# Nanobody substitutions against an AsnC family regulator

The target was an AsnC family transcriptional regulator from Sphingomonadaceae, possibly a single domain of it.

Target sequence: MMQRFFIFVQAATGKASELGVAIAKSRISYIKDISSISGKWDLLLRVEIDGRRDVSQDVISQLFRFPNIVKTKTVVAYAVYDPADYTLEDDFD

Starting nanobody, numbered sequentially: QVQLQESGGGLVQAGESLRLSCAASGGTSSIYRMGWFRQAPGKEREFVASISVSKGTPYAMDFVKGRFTISRDNSKNTLYLQMNSLKPEDTAVYYCAAIVIINDDGGTINEAYWGQGTQVTVSS

Folding the sequences together gives this model.
């Protein structure tokens, strides 16, 4: 079963775009997309990884390689509500 | 507050060895991972090697495999980089780095801390 994480990244001053490109070019397979975002965080990473692995340890170890990462916050996404997974005909018991 | 202090840099000739040290102090129980980076003149800072504090498992980049060994003395909170068979291309300022883990509002925060760097110069 795949687990989903969101990782907020604060980049070194003036380095957010460079960092986003560097992470994208690293081809880390479980990083599914990288978004530049507004607010106190610079990037948002969507991570999907097999739930049988120690995800936070694996991801943190891989991100350590990027010197322009100042801080991250990792949150777990416990449920995914995809509208495509629901039909109106199945709403009746 | 984690503080990192590097030592052991210097001028050496190609083929010689150096051992870098990084003493960690302040808040060291929250350190999750430590590592070494380097920055040559006119280049960006690049990752060299890291080690997990809890497991002691090293990880190093291919360009230094077989020549550099990362290790840590848990009793002294000191990180080491043994650099063998040094080449002029290894000339750089070497930085110690640490990642601290803090639990925050249902998530996990990781913060990077850096030493001031130590110069390694390898002459031919």
């Amino acid at each position: 079963m795949m687990q989903r994480f969101f990782i907020f990244v604060q980049a070194a001053t003036g380095k957010a775009s460079e960092l986003g490109v560097a992470i994208a070019k690293s081809r880390i397979s479980y990083i599914k997309d990288i978004s530049s975002i507004s607010g106190k965080w610079d990037l948002l990473l969507r991570v999907e990884i097999d739930g049988r692995r120690d995800v936070s340890q694996d991801v943190i170890s891989q991100l350590f390689r990027f010197p322009n990462i100042v801080k991250t916050k990792t949150v777990v996404a416990y449920a995914v509500y995809d509208p495509a997974d629901y039909t109106l005909e199945d709403d009746f018991d | 507050q984690v503080q990192l202090q590097e030592s052991g840099g210097g001028l050496v000739q190609a083929g010689e060895s150096l051992r870098l040290s990084c003493a960690a102090s302040g808040g060291t129980s929250s350190i999750y991972r430590m590592g070494w980076f380097r920055q040559a003149p006119g280049k960006e800072r690049e990752f060299v090697a890291s080690i997990s504090v809890s497991k002691g498992t090293p990880y190093a980049m291919d360009f230094v495999k077989g020549r550099f060994t990362i290790s840590r003395d848990n009793s002294k909170n000191t990180l080491y980089l043994q650099m063998n068979s040094l080449k002029p291309e290894d000339t750089a300022v070497y930085y110690c780095a640490a990642i601290v883990i803090i639990n925050d509002d249902g998530g996990t925060i990781n913060e990077a801390y850096w030493g001031q760097g130590t110069q390694v110069t390898v002459s031919s």

All structures and outcomes here came from computational predictions of the interface, not from measurements.

## Step 1: Y32G and N110H

According to the prediction, Y32G with N110H made the binder better at holding the target. In CDR1, Gly32 gave up the tyrosine's hydrogen bond to target Gln57 and its contact with Ile60. In CDR3, His110 kept the backbone hydrogen bond to target Thr72, lost the side-chain one, and lay against Phe64 as well as Ile60. A ring may suit that nonpolar patch, but the pose also shifted and neither substitution was tested alone. The pair became the working design.

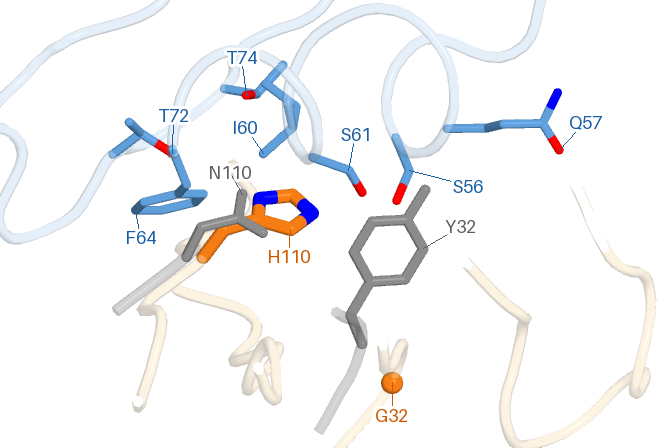
N110H and Y32G near target Gln57, Ile60, Phe64 and Thr72, with old side chains gray, new ones orange and target residues blue. Dashes in these pictures mark polar contacts in a single prediction; some don't hold up in repeat predictions, and the text doesn't count them.

## Step 2: D104Y and D105Q

With D104Y and D105Q introduced into CDR3, the predicted verdict was severe impairment. Asp104 had formed a salt bridge and a backbone hydrogen bond with target Lys73. Tyr104 still hydrogen-bonded to that lysine but offered no charge, while Gln105 lost the aspartate's faint contact with it. Removing negative charge beside Lys73 was the likely cost.

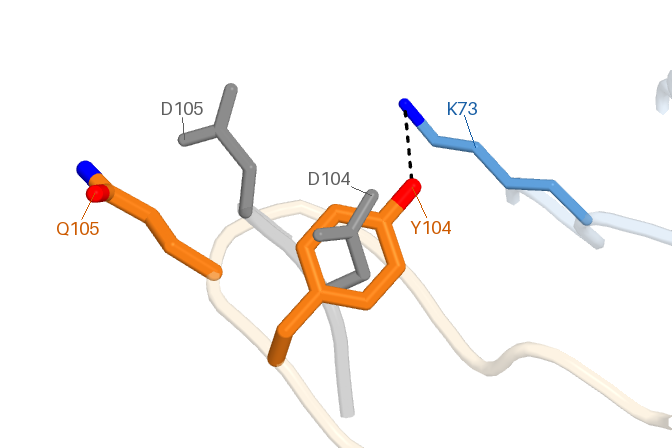
D104Y and D105Q with target Lys73.

## Step 3: T108I

In a word, the modelled binding with T108I was better. Both threonine and isoleucine at this CDR3 position made a backbone hydrogen bond with target Thr74, and no new side-chain contact explained the gain. Elsewhere, framework Phe37 traded target Phe64 for Pro67. Ile108 joined the working design.

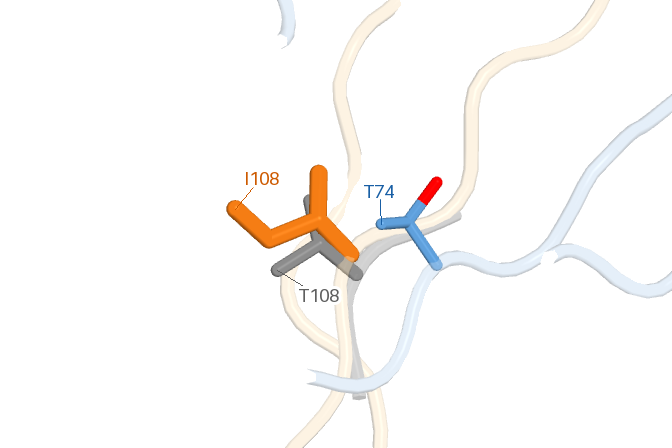
T108I with target Thr74.

## Step 4: S52H, I99T, D104S and G107L

The computed consequence of S52H, I99T, D104S and G107L was a large loss in binding. His52 in CDR2 only grazed target Gln57, as serine had, and Thr99 in CDR3 kept isoleucine's contact with target Phe64. Ser104 abandoned target Lys73, while Leu107 pressed against it where glycine had merely brushed the strand. Lost charge and added bulk were both plausible causes.

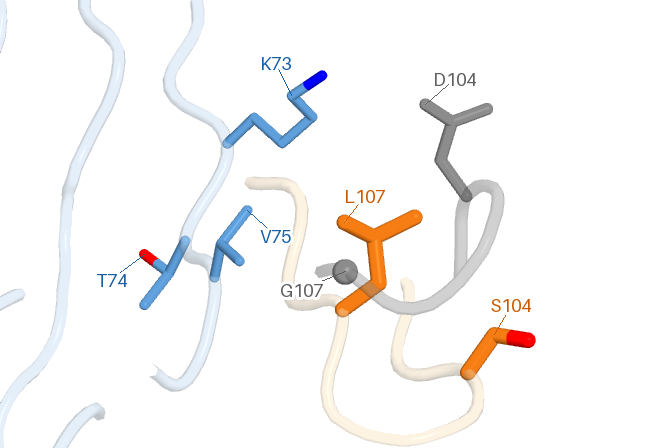
G107L and D104S with target Lys73, Thr74 and Val75.

## Step 5: H110Y

With H110Y, predicted binding went down. Tyrosine preserved histidine's contacts with target Ile60, Phe64 and Thr72 and also reached Ser56, while binder Arg33 left target Ser61. The larger ring may have seated the binder less well despite touching more of the target. His110 stayed.

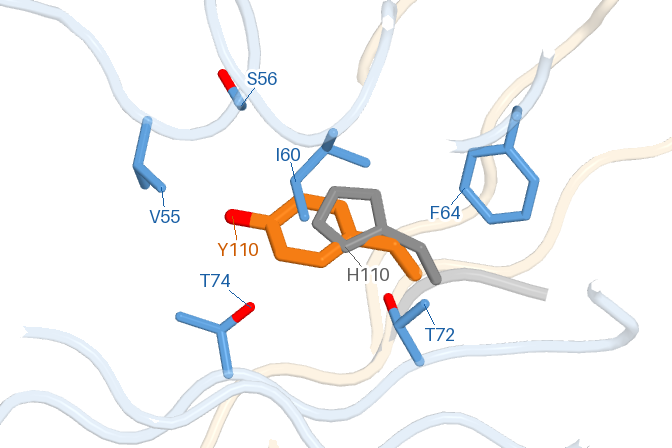
H110Y with target Ser56, Ile60, Phe64 and Thr72.

## Step 6: Y59F

The model found that Y59F left the binder no better or worse at holding the target. Phenylalanine at this CDR2 position rested against target Arg65, which tyrosine had only skimmed. Neither the hydroxyl nor the closer contact seemed to matter much, and Tyr59 remained.

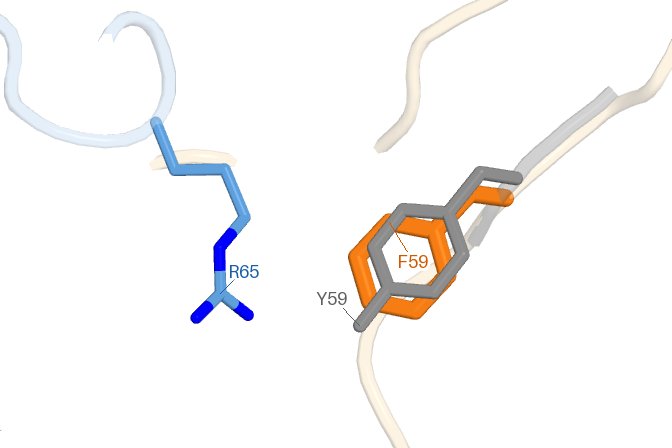
Y59F with target Arg65.

## Step 7: R33K, Y59K, G107A and I108F

When R33K, Y59K, G107A and I108F went in together, the computed verdict was impairment. Lys33 added a hydrogen bond to its contact with target Ser61, but Lys59 put a positive charge near target Arg65. Phe108 kept the backbone bond to target Thr74. Ala107 leaned on target Lys73, and binder Asp104 lost its backbone bond to that lysine. This hinted at crowding, although no single cause was isolated.

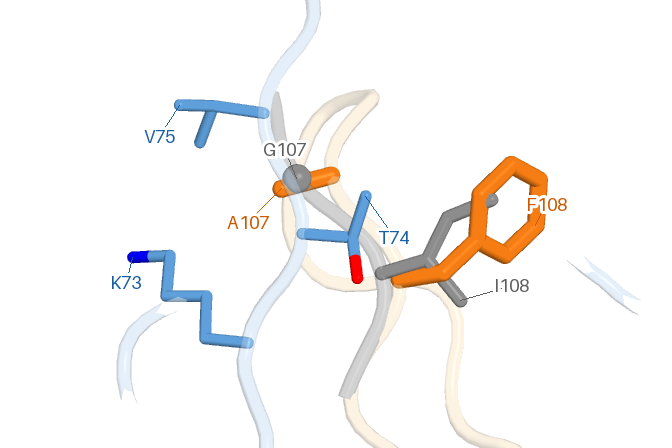
I108F and G107A with target Lys73, Thr74 and Val75.

## Step 8: Y59F, D105E, I108V and E111A

The prediction for Y59F, D105E, I108V and E111A came down to one word: worse. Phe59 now met target Gln57, Glu105 stayed as marginal to target Lys73 as aspartate had been, and Val108 retained the bond to target Thr74. Ala111 gave up most of glutamate's contact with target Lys71. Since Y59F alone had been neutral, suspicion fell on the CDR3 substitutions, including the removal of an acid beside a lysine.

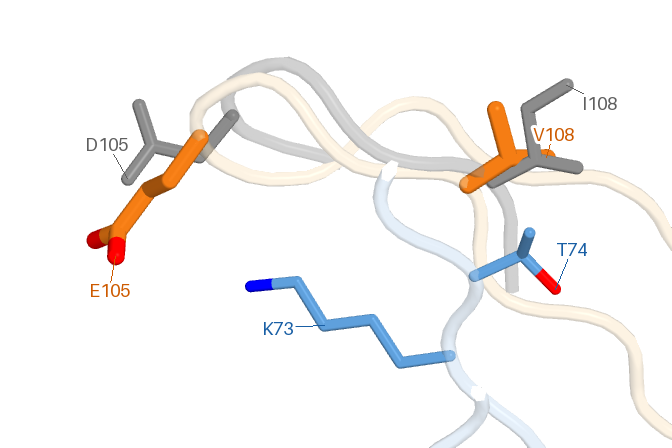
I108V and D105E with target Lys73 and Thr74.

## Step 9: I109A

For complex formation, I109A brought a large predicted loss. Ile109 in CDR3 had lain against target Lys71 and Lys73, and alanine still touched both. Lysines have long hydrocarbon stems, and a methyl group probably covered far less of them than isoleucine did.

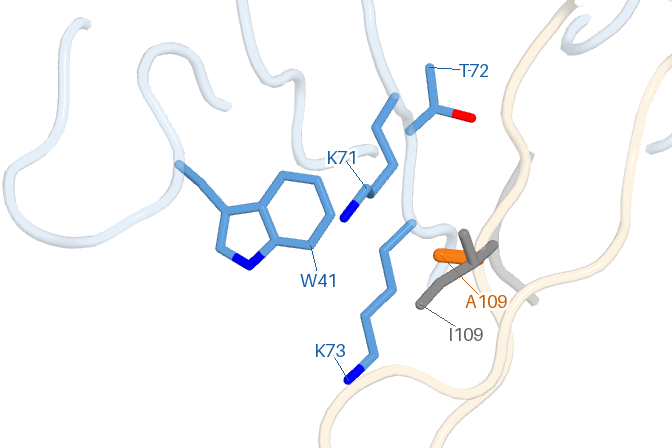
I109A with target Trp41, Lys71, Thr72 and Lys73.

## Step 10: I108W and A112L

Under I108W and A112L, expected binding fell sharply. Trp108 kept the bond to target Thr74 and added contacts with Phe5, Val55 and Val76. Leu112 in CDR3 matched alanine, touching target Phe64 and pairing with the Val70 backbone. However, binder Ile109 lost target Lys71, and binder Asp104 lost its backbone bond to Lys73. Accommodating the extra bulk may have disturbed these neighbors.

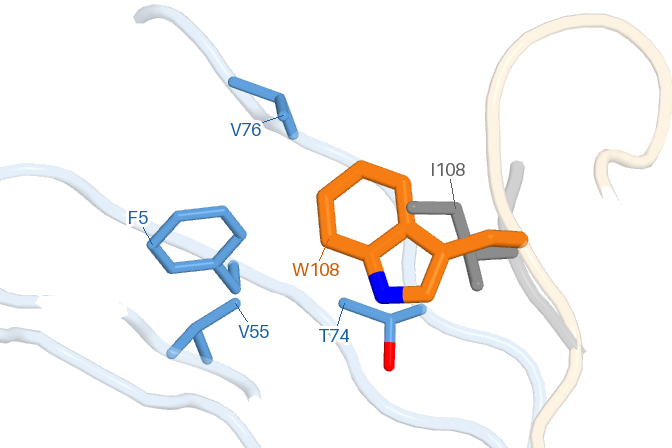
I108W with target Phe5, Val55, Thr74 and Val76.

## Step 11: A112T

As modelled, A112T made no appreciable difference to the binder's hold. Threonine preserved the backbone bond to target Val70 but lost alanine's contact with Phe64. Binder His110 also left Phe64, while binder Arg33, Phe37 and Phe47 moved onto it, perhaps compensating. Ala112 stayed.

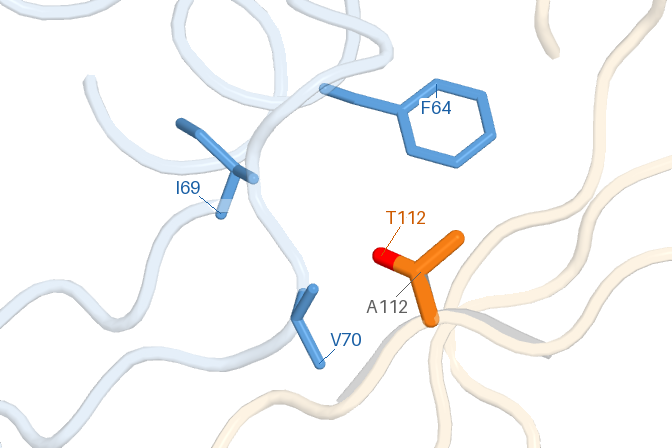
A112T with target Phe64, Ile69 and Val70.

## Step 12: Y59K and I108L

Introducing Y59K and I108L drew a predicted verdict of no change. Where tyrosine had skimmed target Arg65, Lys59 contacted Gln57 and formed a salt bridge with Asp58. Leu108 maintained the backbone bond to target Thr74. The new charge pair brought no net benefit, and neither substitution was kept.

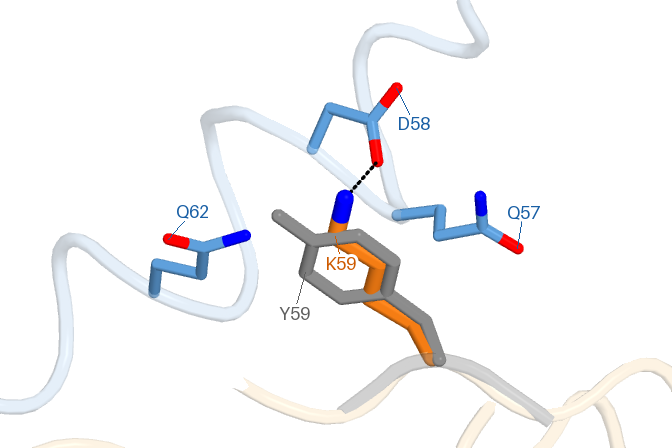
Y59K with target Gln57, Asp58 and Gln62, the old binder overlaid on the new pose.

## Step 13: R33N, S52L, Y59R and H110L

Summed up, the modelled result of R33N, S52L, Y59R and H110L was worse. Asn33 contacted target Ile60 instead of Ser61, Leu52 sat more firmly on Gln57, and Arg59 only brushed Gln57 and Ser61. Leu110 kept histidine's partners and added target Val59. These contacts offered no clear reason for the decline.

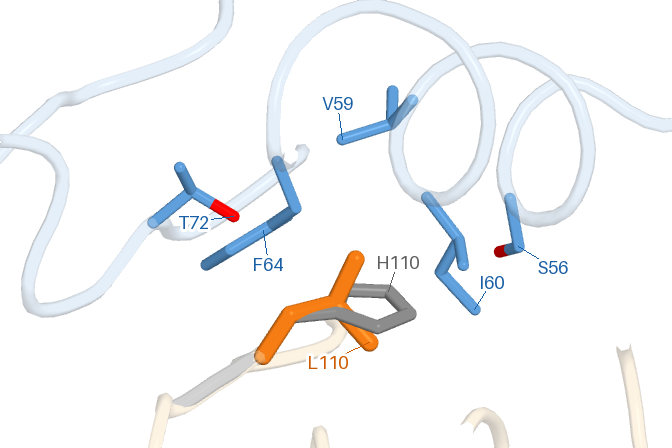
H110L with target Val59, Ile60, Phe64 and Thr72.

## Step 14: G107L

The calculated effect of G107L was a large loss in binding. Glycine had lightly touched target Lys73, Thr74 and Val75, whereas leucine pressed on Lys73 and Val75, and the pose shifted. The loop probably needed glycine's small size or backbone freedom here, consistent with the declines in steps 4 and 7.

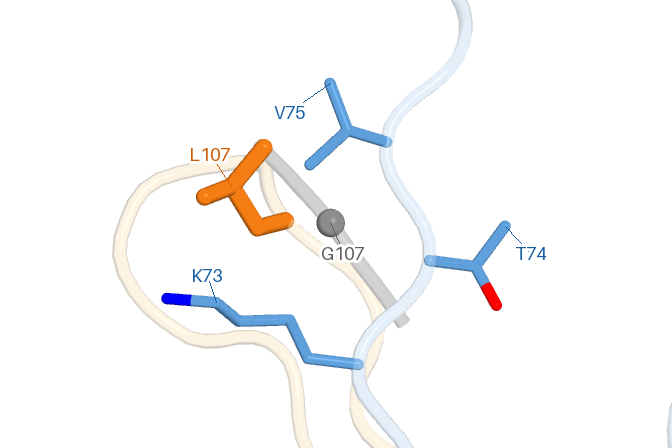
G107L with target Lys73, Thr74 and Val75.

## Step 15: A112M

With A112M, predicted binding stayed put. Like alanine, methionine touched target Phe64 and bonded to the Val70 backbone, while binder Ile109 lost target Lys71. There was apparently room for a long, flexible side chain, but this nonpolar one earned nothing. It was not adopted.

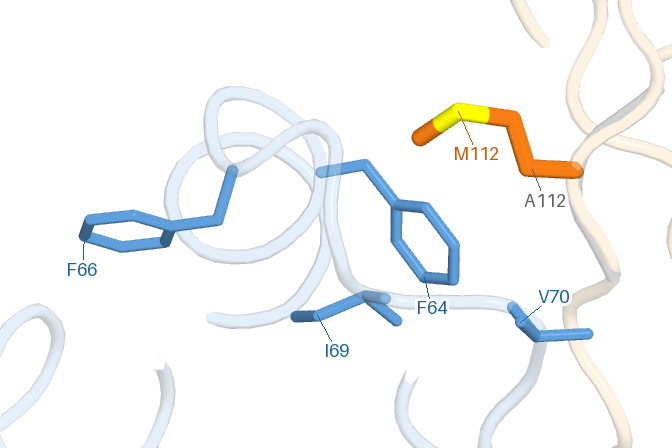
A112M with target Phe64, Phe66, Ile69 and Val70.

## Step 16: D104Q and I108R

The prediction had D104Q with I108R weakening the binder's hold. Gln104 scarcely reached target Lys73, losing aspartate's salt bridge and backbone bond. Arg108 kept the bond to target Thr74 without gaining a partner. Both made CDR3 more positive beside a lysine-bearing strand, which was probably unfavorable.

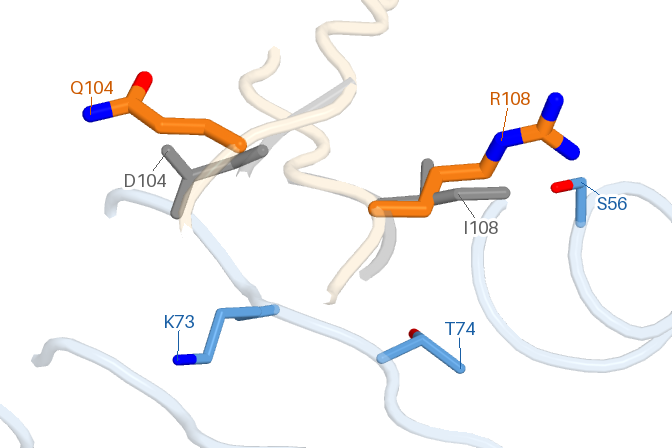
I108R and D104Q with target Ser56, Lys73 and Thr74.

## Step 17: S52D

Once S52D was introduced, the modelled verdict was impairment. Serine had grazed target Gln57, whereas aspartate had no lasting target contact, and binder Arg33 moved onto Gln57. So small a lost contact did not readily explain the result. Ser52 remained.

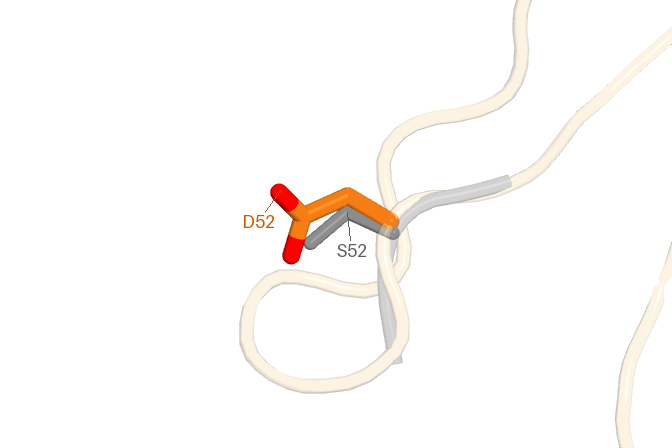
S52D, with the old binder overlaid on the new pose and no target residue near enough to draw.

## Step 18: R33I, M34E, Y59K and A112R

The word for predicted binding with R33I, M34E, Y59K and A112R was better. Ile33 kept arginine's contact with target Ser61, and Glu34, like methionine, made no steady contact. Lys59 sat near the like-charged target Arg65, while binder Ser52 gained a hydrogen bond to target Gln57.

Arg112 retained the Val70 bond, lay against target Phe64 and Pro67, and hydrogen-bonded to the backbone of Phe64, Phe66, Pro67 and Ile69. Arginine's guanidinium group suits the carbonyl oxygens left exposed where a helix turns into a loop. That made it an attractive explanation, but A112R was never tested alone. All four substitutions were carried forward.

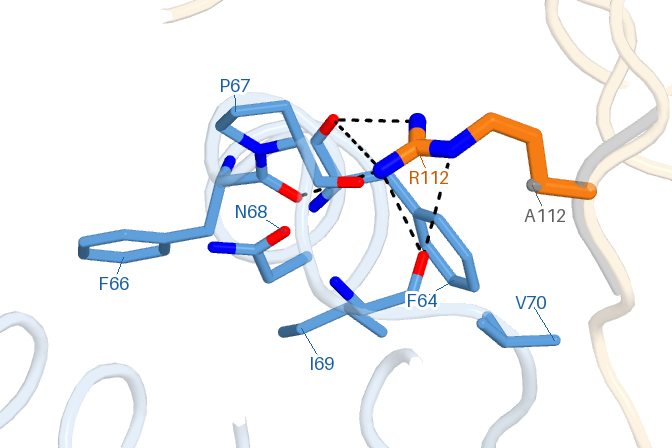
A112R with target Phe64, Phe66, Pro67, Ile69 and Val70.

## The resulting design

Step 18 gave the best design overall, combining Y32G, R33I, M34E, Y59K, T108I, N110H and A112R. It was predicted to bind far better than the starting nanobody, with a confidently modelled interface.

Final sequence: QVQLQESGGGLVQAGESLRLSCAASGGTSSIGIEGWFRQAPGKEREFVASISVSKGTPKAMDFVKGRFTISRDNSKNTLYLQMNSLKPEDTAVYYCAAIVIINDDGGIIHERYWGQGTQVTVSS

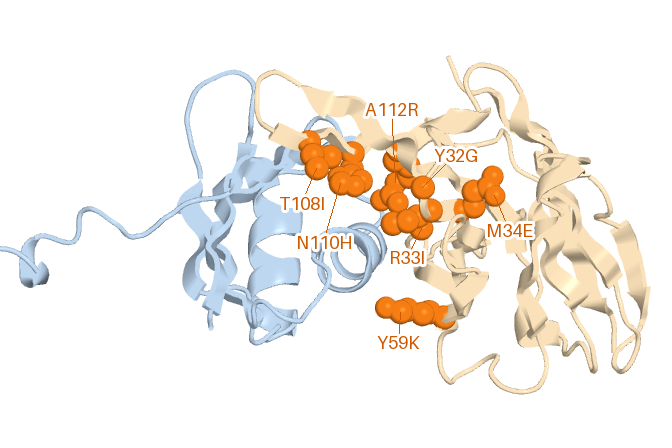
The whole final complex, with the target pale blue, the binder pale orange and side chains differing from the start as orange spheres.

## What the target wants from a binder

The predictions favored a CDR3 running along the target's strand, with binder positions 108, 110 and 112 making backbone hydrogen bonds to Thr74, Thr72 and Val70. Those bonds survived in winning and losing variants alike, so side chains appeared to decide the differences.

Around target Lys71 and Lys73, the preferred binder residues were a substantial hydrophobe, Ile109, and the acids Asp104 and Glu111, though the acids were only ever replaced in combinations. Position 107 favored glycine. At 108, isoleucine beat threonine and leucine seemed tolerable.

On the helix side, target Ile60 and Phe64 were covered by binder His110, with Ile99 also on Phe64. Framework Phe37, Arg45, Phe47 and Trp114 lay against the target's Arg65 and Pro67 region. The best design placed arginine at 112 to bond with the neighboring backbone and kept serine at 52 for target Gln57. Position 59 appeared permissive.

The predictions argued against leucine at 107, alanine at 109, tyrosine at 110 and aspartate at 52. With less certainty, they also discouraged removing the charge at 104 or putting aromatic residues or arginine at 108. Extra contacts alone were a poor guide, since several bulkier substitutions touched more of the target yet were predicted to bind less well.